User: An arginine in a loop of the target sits amid a cluster of antibody side chains from CDR-H2. The target is an HTH crp-type domain-containing protein from a Gemmatimonadota bacterium, and the binder is an antibody Fv.

Target sequence: MSRRLRRVDEKVGSLVLLDVNGRVAQLLLDLADEAGSDKITRRLTHHTIAQMIGSSRETVSRTMRELVDRGYIEISRREILIRDRAALEASAGRS

Starting design: VH: QVQLVQSGAEVKKPGESVKVSCKASGYTFTSYSLHWVRQAPGQGLEWMGWIVARRDNTQYNEKFKGRVTITADKSTSTAYMELSSLRSEDTAVYYCARAGPGRFYWGQGTTVTVSS VL: DIQMTQSPSSLSASVGDRVTITCKASQNDFLDLAWYQQKPGKAPKLLISSDNKLQSGVPSRFSGSGSGTDFTLTISSLQPEDFATYFCQQVVYTPSTFGQGTKVEIK

In silico complex, binder last:
């Protein structure tokens, strides 16, 4: 199998693993790592998150609700708190 | 289907503690947050806190911080809420509820009466 | 905390009336509201999820609408079994918060 075809297969596999759920999880983890804390105090609306990951606001809202409902994150007026980092990392494919 | 069955009504005196149980069935107990919400007579609903049993992650409403403890027993799929230093204004119906998606699934409620 | 301001706190109505209850959220980036009916001594019963999604087994006279910070529950033709307390809930922000409730009474 040529080297070029194997690279395409790897990219397709990576894109399949980075659905909206994975992209939201990755964004939240990147913001937390940048802040050096599991508290993300940068004020982000679901609309802003949607723009950053290339999705609709409605899809982001649904994804964020699932993360909240599963207890992976909390959302307050002033911050997003990562409550279960290992679970969020798994959602982002960071095992 | 999701079912939450709570322990029976309690009568307590000021200064005592109460512990309410909530046995869950119809879903994977460790996969969704379980919440406690109370309703004083003639009043609205007030969120108290939540737990996710997988890692015992908890969060409490600041109003109750220091008086409420939420725990879970994975082997029996049962959550508990303990409220200490009871006051007469703690008289309420206490509900457990499973979150998601976009709603709560409610237990039948447990009446706690605090009187001298 | 996200405040949910519900109005009116009570109303009196007759069978057949159109009833409208509003719920206003203190922030405008939130679109997910649930509406519940509660009768005395009973746990809340879900009527509407996701702002406007009617739950299975709930009569079609119930509808939800709204966006941004302003949401409405409508009962198009009030029936005897609809005399109850109604409230909204936001489920995204912690703590989860509820409207104060609207008691719908027989006129």
């Amino acid at each position: 199998m040529s080297r070029r075809l194997r690279r395409v297969d790897e990219k397709v596999g990576s894109l399949v693993l980075l659905d909206v759920n994975g992209r939201v999880a990755q964004l939240l983890l990147d913001l937390a790592d940048e802040a050096g804390s599991d508290k993300i105090t940068r004020r982000l609306t679901h609309h802003t998150i949607a723009q950053m990951i290339g999705s609709s606001r409605e899809t982001v809202s649904r994804t964020m609700r699932e993360l909240v409902d599963r207890g992976y994150i909390e959302i307050s007026r002033r911050e997003i708190l990562i409550r279960d980092r290992a679970a969020l990392e798994a959602s982002a494919g960071r095992s | 289907q999701v079912q939450l069955v709570q322990s029976g009504a309690e009568v307590k005196k000021p200064g005592e503690s109460v512990k309410v149980s909530c046995k869950a069935s119809g879903y994977t107990f460790t996969s969704y947050s379980l919440h406690w919400v109370r309703q004083a007579p003639g009043q609205g609903l007030e969120w108290m806190g939540w737990i996710v049993a997988r890692r015992d992650n908890t969060q409490y409403n600041e109003k109750f911080k220091g008086r409420v403890t939420i725990t879970a027993d994975k082997s029996t799929s049962t959550a508990y809420m303990e409220l200490s230093s009871l006051r007469s204004e703690d008289t309420a119906v206490y509900y457990c509820a499973r979150a998601g998606p976009g709603r709560f699934y409610w237990g039948q409620g447990t009446t706690v009466t605090v009187s001298s | 905390d996200i405040q949910m301001t519900q109005s009116p706190s009570s109303l009196s109505a007759s069978v057949g009336d159109r009833v409208t209850i509003t719920c206003k959220a203190s922030q405008n980036d939130f679109l997910d509201l649930a509406w519940y009916q509660q009768k005395p001594g009973k746990a809340p019963k879900l009527l509407i999820s996701s702002d406007n999604k009617l739950q299975s087994g709930v009569p079609s006279r119930f509808s939800g609408s709204g966006s941004g910070t302003d949401f409405t529950l409508t009962i198009s033709s009030l029936q005897p079994e609809d005399f109850a307390t109604y409230f909204c809930q936001q489920v995204v922000y912690t703590p989860s918060t509820f409207g104060q409730g609207t008691k719908v009474e027989i006129k």

How should I read the candidates?

Model: Every structure and binding outcome here is computed by modelling and scoring the interface, and none is measured. Numbering runs sequentially along each chain. Antibody residues carry VH or VL, and the others, like that arginine, Arg83, are the target's. Each candidate is built on and compared with the running best, initially the starting design.

User: What does VH Ser31Asp + VL Thr94Val do? The serine's backbone hydrogen-bonds to Arg70, while the threonine rests against Glu74 and pairs backbones with Ile75.

Model: This candidate is less likely to bind, by the model, and is dropped. It has no reliable pose, so the contacts cannot show which substitution is responsible.

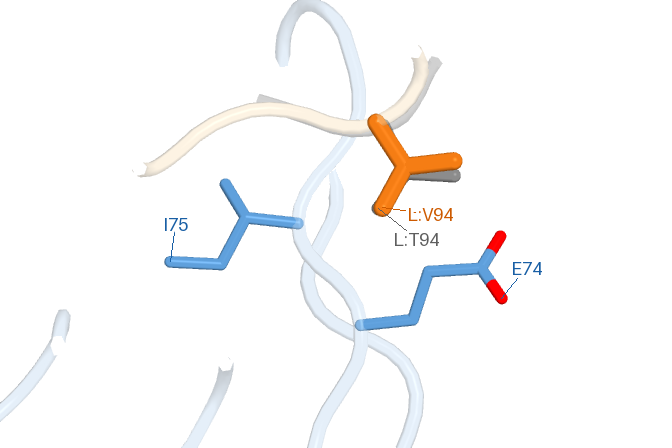
VL Thr94Val is shown near Glu74 and Ile75, with the old side chain gray, the new one orange and target residues blue. These views use one predicted model apiece and draw its polar contacts as dashes; a bond that most other predictions lack is treated as absent in the text.

User: And VL Asp29Tyr, where the aspartate forms a salt bridge with Arg43?

Model: It comes out level in the prediction and is not kept. The tyrosine finds no lasting contact, which suggests that the bridge is dispensable in this design.

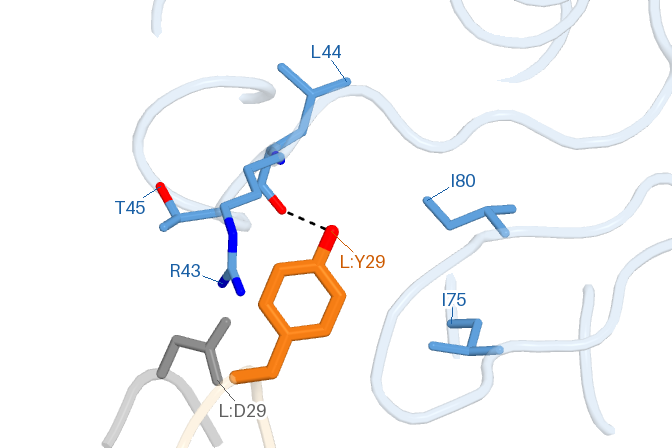
VL Asp29Tyr is shown with Arg43, Leu44, Thr45, Ile75 and Ile80.

User: What about VH Ser31Asp alone, at the backbone hydrogen bond to Arg70?

Model: It is superior by the score and becomes the running best. The aspartate only grazes Arg70, though a negative charge near an arginine plausibly helps. This points to VL Thr94Val as the liability in the earlier pair, perhaps because valine lacks a hydroxyl beside Glu74.

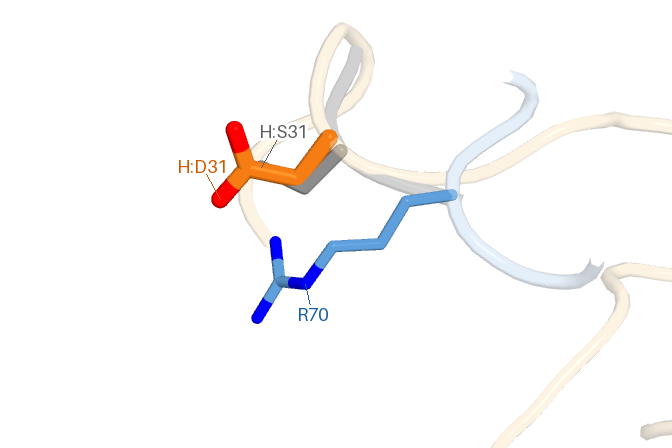
VH Ser31Asp is shown beside Arg70.

User: How does VH Gly100Ser + VL Tyr93Phe fare? The glycine brushes Asp69, and the tyrosine lies against Ile75 and Ser76.

Model: It falls far behind in the prediction and is discarded, with no dependable pose. Serine may crowd a loop that needs glycine, or the tyrosine's hydroxyl may matter, but the pair leaves that unresolved.

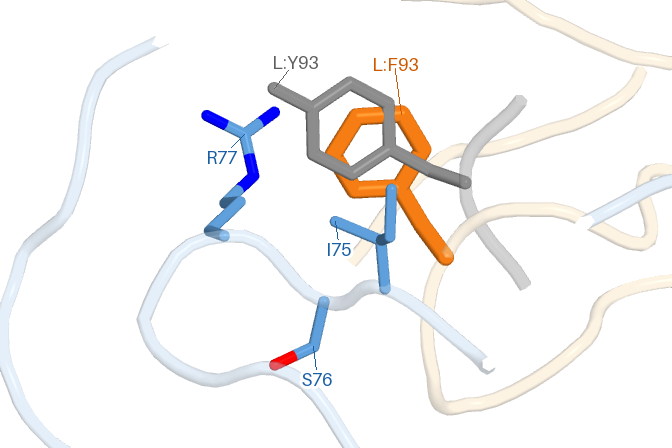
VL Tyr93Phe is shown with Ile75, Ser76 and Arg77.

User: Take VH Asn57Asp + VL Tyr93His. The asparagine hydrogen-bonds to the backbone of Arg83, and the tyrosine touches Ile75 and Ser76.

Model: By the model, this candidate is far more likely to bind, and both substitutions carry forward. The aspartate forms a salt bridge with Arg83, and the histidine sits against Ile75. VH Arg55 gains a hydrogen bond to the Arg83 backbone and the VL Thr94 backbone gains one to Ser76, while VH Arg54 lets go of Arg70 and Tyr72. Charge pairing and a closer fit along the strand could both contribute, so neither substitution gets sole credit.

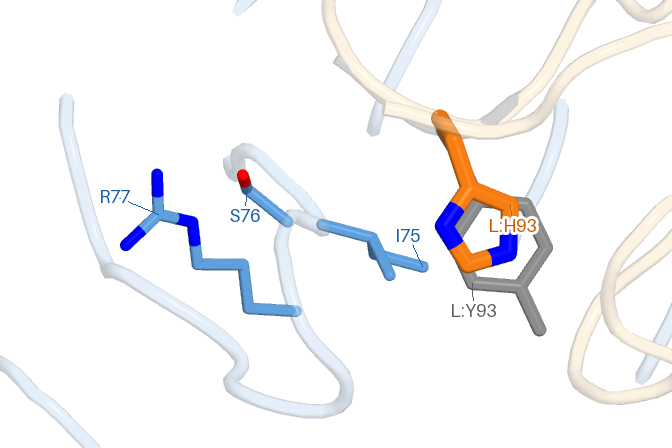
VL Tyr93His is shown with Ile75, Ser76 and Arg77.

User: What happens with VH Ala99Leu + VL Asp29Tyr? The alanine rests on Asp69, and the aspartate now bridges to both Arg43 and Arg78.

Model: The pair is far inferior by the score and is set aside. Leucine reaches Val68 as well as Asp69, while tyrosine lies against Arg43, Leu44, Ile75 and Arg78 and hydrogen-bonds to the Arg78 backbone. Extra contact is no guarantee of a better fit. The tyrosine was neutral earlier, so leucine's bulk is suspect, though the lost salt bridges may matter more in this design.

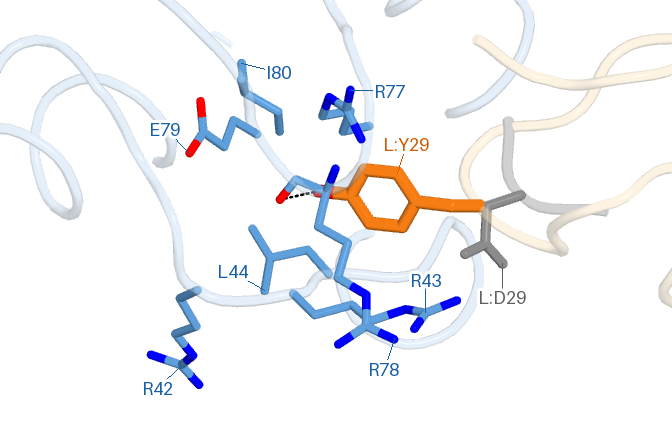
VL Asp29Tyr is shown among target residues including Arg43, Leu44 and Arg78.

User: And VH Asp57Ile + VH Gln59Asn? The aspartate pairs with Arg83, while the glutamine touches Arg83 and hydrogen-bonds to Glu74.

Model: It is about as likely to bind, by the model, so the running best stays. Isoleucine leans on Arg83, and asparagine keeps the bond to Glu74. VH Trp50 shifts from Arg83 to Glu74, and VL Thr94 also hydrogen-bonds to Glu74. These gains may offset the missing salt bridge and the hydrogen bonds lost by VH Arg55 and VL Ser50.

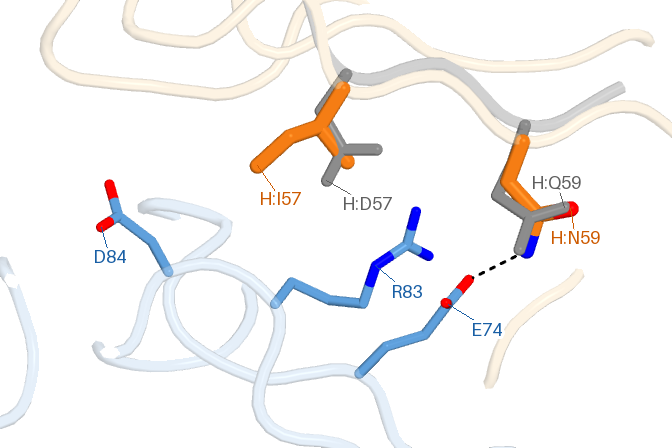
VH Gln59Asn + VH Asp57Ile is shown with Glu74, Arg83 and Asp84.

User: Consider VL Asn28Gln + VL Phe30Tyr. The asparagine skims Arg78, and the phenylalanine nestles among Leu44, Thr45, His46, Met64 and Ile75.

Model: The prediction is essentially a tie, and neither is kept. Glutamine has no stable contact, and tyrosine lies against His46 and Ser61. Its hydroxyl may steer it away from the greasy patch while the ring still supplies useful packing.

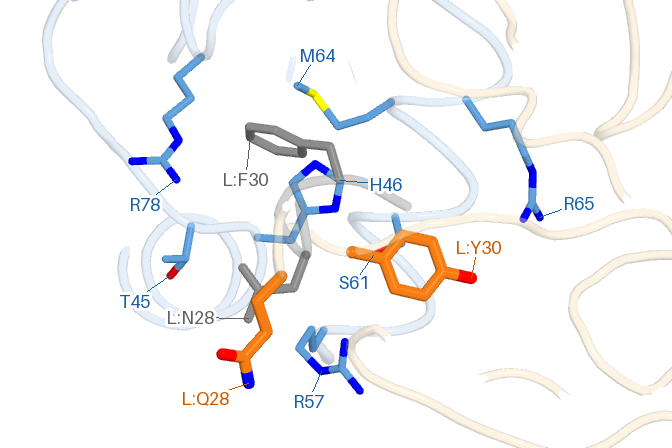
VL Phe30Tyr + VL Asn28Gln is shown with target residues including His46, Ser61, Met64 and Arg78.

User: What of VL Ser50Glu, where the serine hydrogen-bonds to Arg65?

Model: It is equivalent by the score and is not adopted. Glutamate lies along Arg65 and forms a salt bridge. VL Asp32 already pairs with that arginine, so another acid may add little.

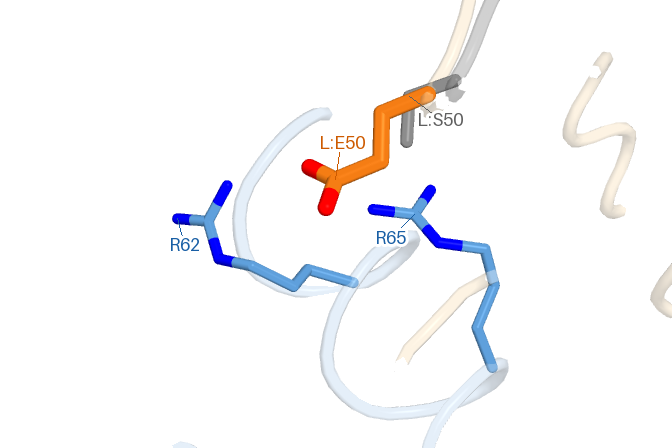
VL Ser50Glu is shown with Arg62 and Arg65.

User: How about VH Arg55Tyr + VL Phe30Gln? The arginine bonds to the Arg83 backbone and rests on Asp84, and the phenylalanine fills the patch around Met64 and Ile75.

Model: This candidate is much less likely to bind, by the model, and is rejected. No trustworthy pose emerges. Losing either the positive charge near Asp84 or the ring in the hydrophobic patch could account for it.

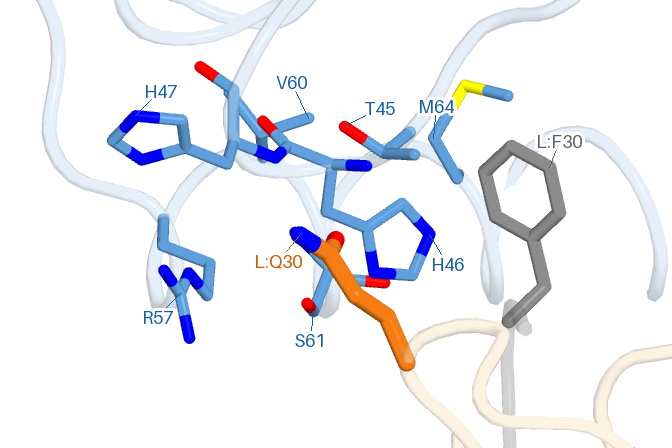
VL Phe30Gln, laid onto the earlier design's pose, is shown with target residues including Thr45, His46 and Met64.

User: And VH Asp57Thr + VL Ser50Arg, replacing the salt bridge to Arg83 and the hydrogen bond to Arg65?

Model: It comes out far behind in the prediction, without a settled pose, and is dropped. An earlier candidate tolerated isoleucine at VH 57, so repulsion between the new arginine and Arg65 is the likelier cause, though it is not isolated.

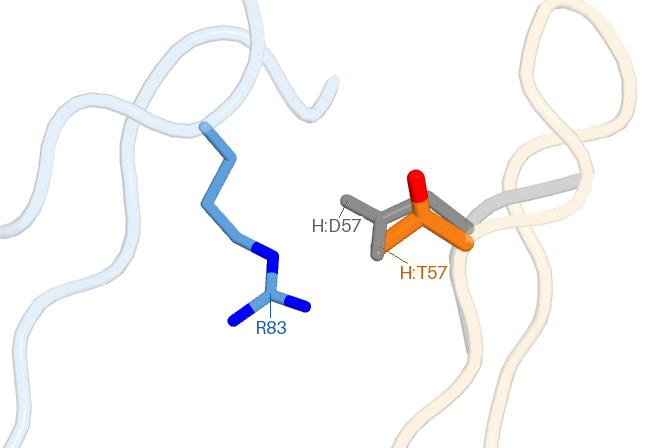
VH Asp57Thr, laid onto the earlier design's pose, is shown beside Arg83.

User: What does VL Phe30Tyr + VL Asp32Tyr give? The phenylalanine occupies the hydrophobic patch, and the aspartate lies against Arg65 in a salt bridge.

Model: By the score it is greatly inferior, and it is not kept. The model cannot place it with confidence. Since tyrosine at VL 30 was tolerated in another pair, suspicion falls on swapping the acid beside Arg65 for a bulky ring.

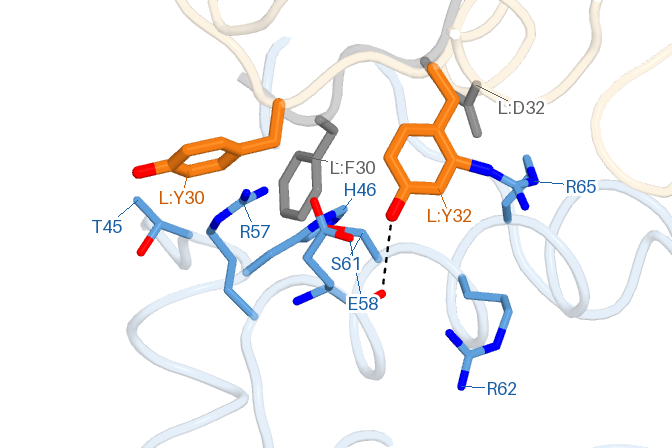
VL Phe30Tyr + VL Asp32Tyr is shown with target residues including His46, Ser61 and Arg65.

User: Then VH Arg54Ala + VL Ser50Ala? The arginine only just reaches Asp84, and the serine hydrogen-bonds to Arg65.

Model: It comes out behind in the prediction and is discarded. VH Ala54 has no persistent contact, and VL Ala50 merely brushes Arg65. VH Arg55 gains a bond to the Gly71 backbone but sits close to the like-charged Arg83, and VL Val92 leaves Ile75. The lost hydroxyl and that repulsion may both cost something.

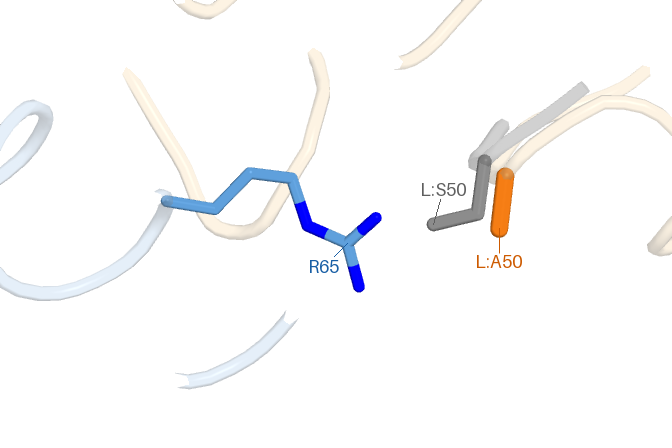
VL Ser50Ala is shown beside Arg65.

User: What about VH Pro101Gly + VL Asp51Gly? The proline grazes Glu66 and Asp69, and the aspartate has no regular partner on the target.

Model: The model rates it more likely to bind, and it becomes the running best. VH Gly101 lightly touches Arg65 and Asp69, and VL Gly51 still has no steady partner. Elsewhere, VH Arg54 regains its bond to the Arg70 backbone and its packing on Tyr72, while the VH Gly102 backbone loses a bond to Asp69. The glycines' own contacts do not explain the gain, though freer loops may let the Fv settle differently.

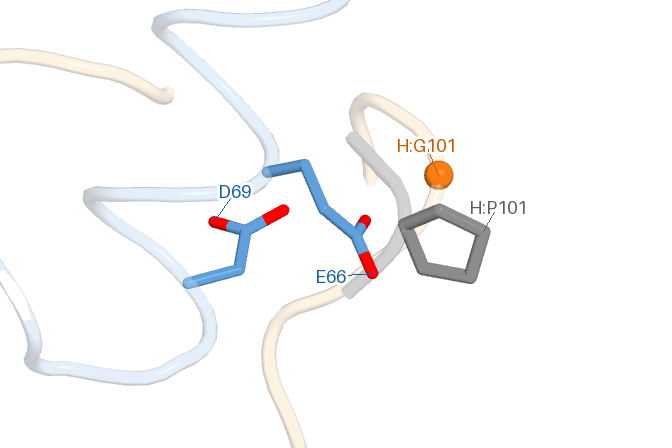
VH Pro101Gly is shown with Glu66 and Asp69.

User: How does VH Ser33Leu + VL Val92Ile do? The serine bonds to the Asp69 backbone through both its own backbone and its hydroxyl, and the valine touches Arg65 and Ile75.

Model: It comes out about even in the prediction, leaving the running best unchanged. Leucine keeps the backbone bond and lies against Asp69 and Gly71, perhaps making up for the hydroxyl. Isoleucine keeps the valine's partners.

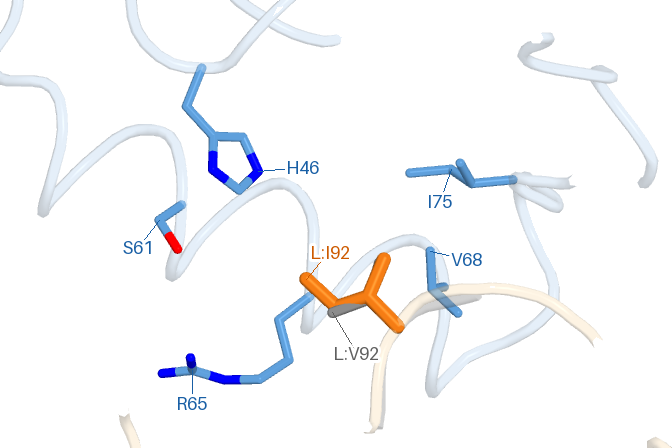
VL Val92Ile is shown with His46, Ser61, Arg65, Val68 and Ile75.

User: And VH Val52Asn, where the valine makes only glancing contact with Arg70 and Gly71?

Model: It is far inferior by the score and is rejected. Asparagine hydrogen-bonds to the Arg70 backbone, but VH Arg54 loses its own bond there. The salt bridge that VH Asp31 now makes with Arg70 also goes, as does the bond from the VH Ser33 hydroxyl to Asp69. A polar group here seems to disrupt its neighbors' network.

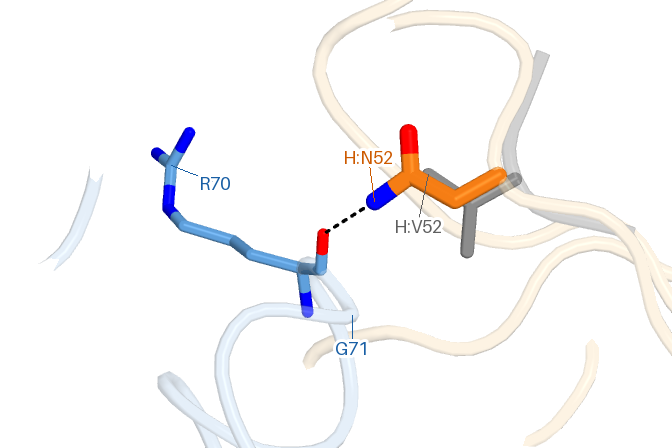
VH Val52Asn is shown with Arg70 and Gly71.

User: What follows from VL Asp29Gly + VL Leu31Val? The aspartate bridges to Arg43 and Arg78, and the leucine brushes His46.

Model: This one is less likely to bind, by the model, and is dropped. Neither new residue holds a contact, and VH Arg54 loses Arg70, Tyr72 and Asp84. Because VL Asp29 was replaceable earlier, a wider shift in the pose may matter as much as its salt bridges.

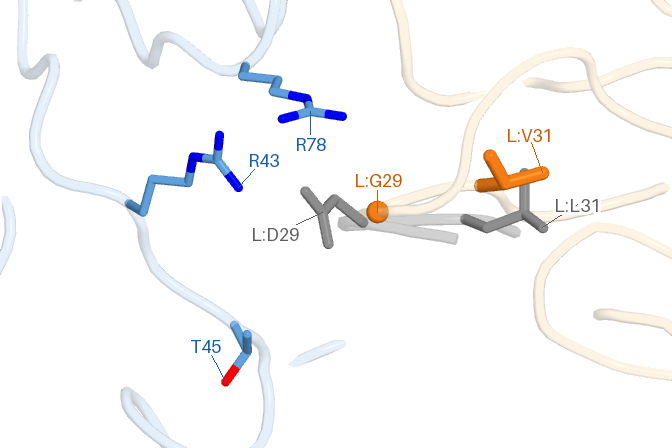
VL Asp29Gly + VL Leu31Val is shown with Arg43, Thr45 and Arg78.

User: And VH Arg55Glu + VL Leu31Thr? The arginine bonds to the Arg83 backbone and rests on Asp84, and the leucine skims His46.

Model: The candidate lands far behind in the prediction and is not kept. Glutamate puts negative charge next to Asp84, and threonine finds no lasting partner. VL Asp29 also loses Arg43, VL Phe30 loses Ile80, and VL Val92 loses Ile75. Repulsion is a plausible cause, although the threonine may contribute.

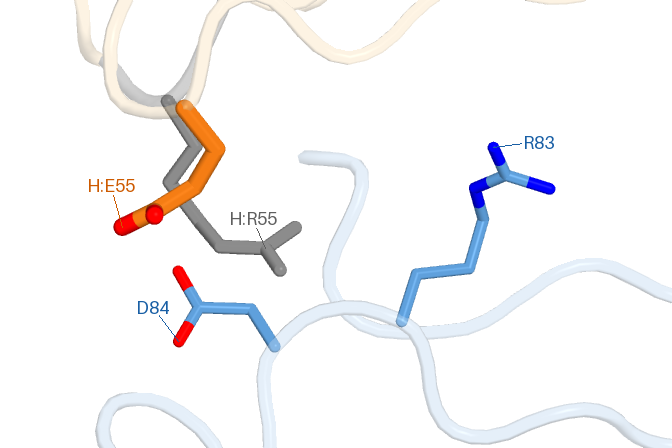
VH Arg55Glu is shown with Arg83 and Asp84.

User: Which design is best overall?

Model: It carries VH Ser31Asp + VH Asn57Asp + VH Pro101Gly + VL Asp51Gly + VL Tyr93His. By the model, it is far more likely to bind than the starting design, and its interface is predicted with confidence.

Final design: VH: QVQLVQSGAEVKKPGESVKVSCKASGYTFTDYSLHWVRQAPGQGLEWMGWIVARRDDTQYNEKFKGRVTITADKSTSTAYMELSSLRSEDTAVYYCARAGGGRFYWGQGTTVTVSS VL: DIQMTQSPSSLSASVGDRVTITCKASQNDFLDLAWYQQKPGKAPKLLISSGNKLQSGVPSRFSGSGSGTDFTLTISSLQPEDFATYFCQQVVHTPSTFGQGTKVEIK

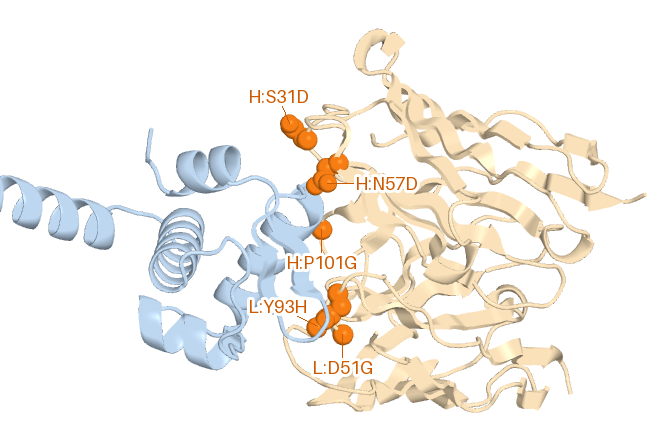
The whole final complex is shown with the target pale blue, the binder pale orange and the side chains that differ from the start as orange spheres.

User: What does this target want from a binder?

Model: The predictions favor acids facing its arginines: VH Asp31 at Arg70, VL Asp32 at Arg65, and, more replaceably, VH Asp57 at Arg83 and VL Asp29 at Arg43 and Arg78. Near Asp84 they favor positive charge, from VH Arg54 and VH Arg55. An aromatic ring at VL 30 suits the patch around Met64 and Ile75. Backbone bonds from VH Ser33 to Asp69 and from VL Thr94 to Ile75 and Ser76 hold the helix and strand, supported by VH Tyr32 at Glu66 and Arg70, VH Gln59 at Glu74 and VL His93 at Ile75. Small residues appear to suit VH 99 to 101.

The clearest thing to avoid is asparagine in place of the nonpolar VH Val52. With less certainty, because the evidence comes from pairs, the predictions also disfavor valine at VL 94, bulk at VH 99 or VL 32, and like charges facing Arg65 or Asp84.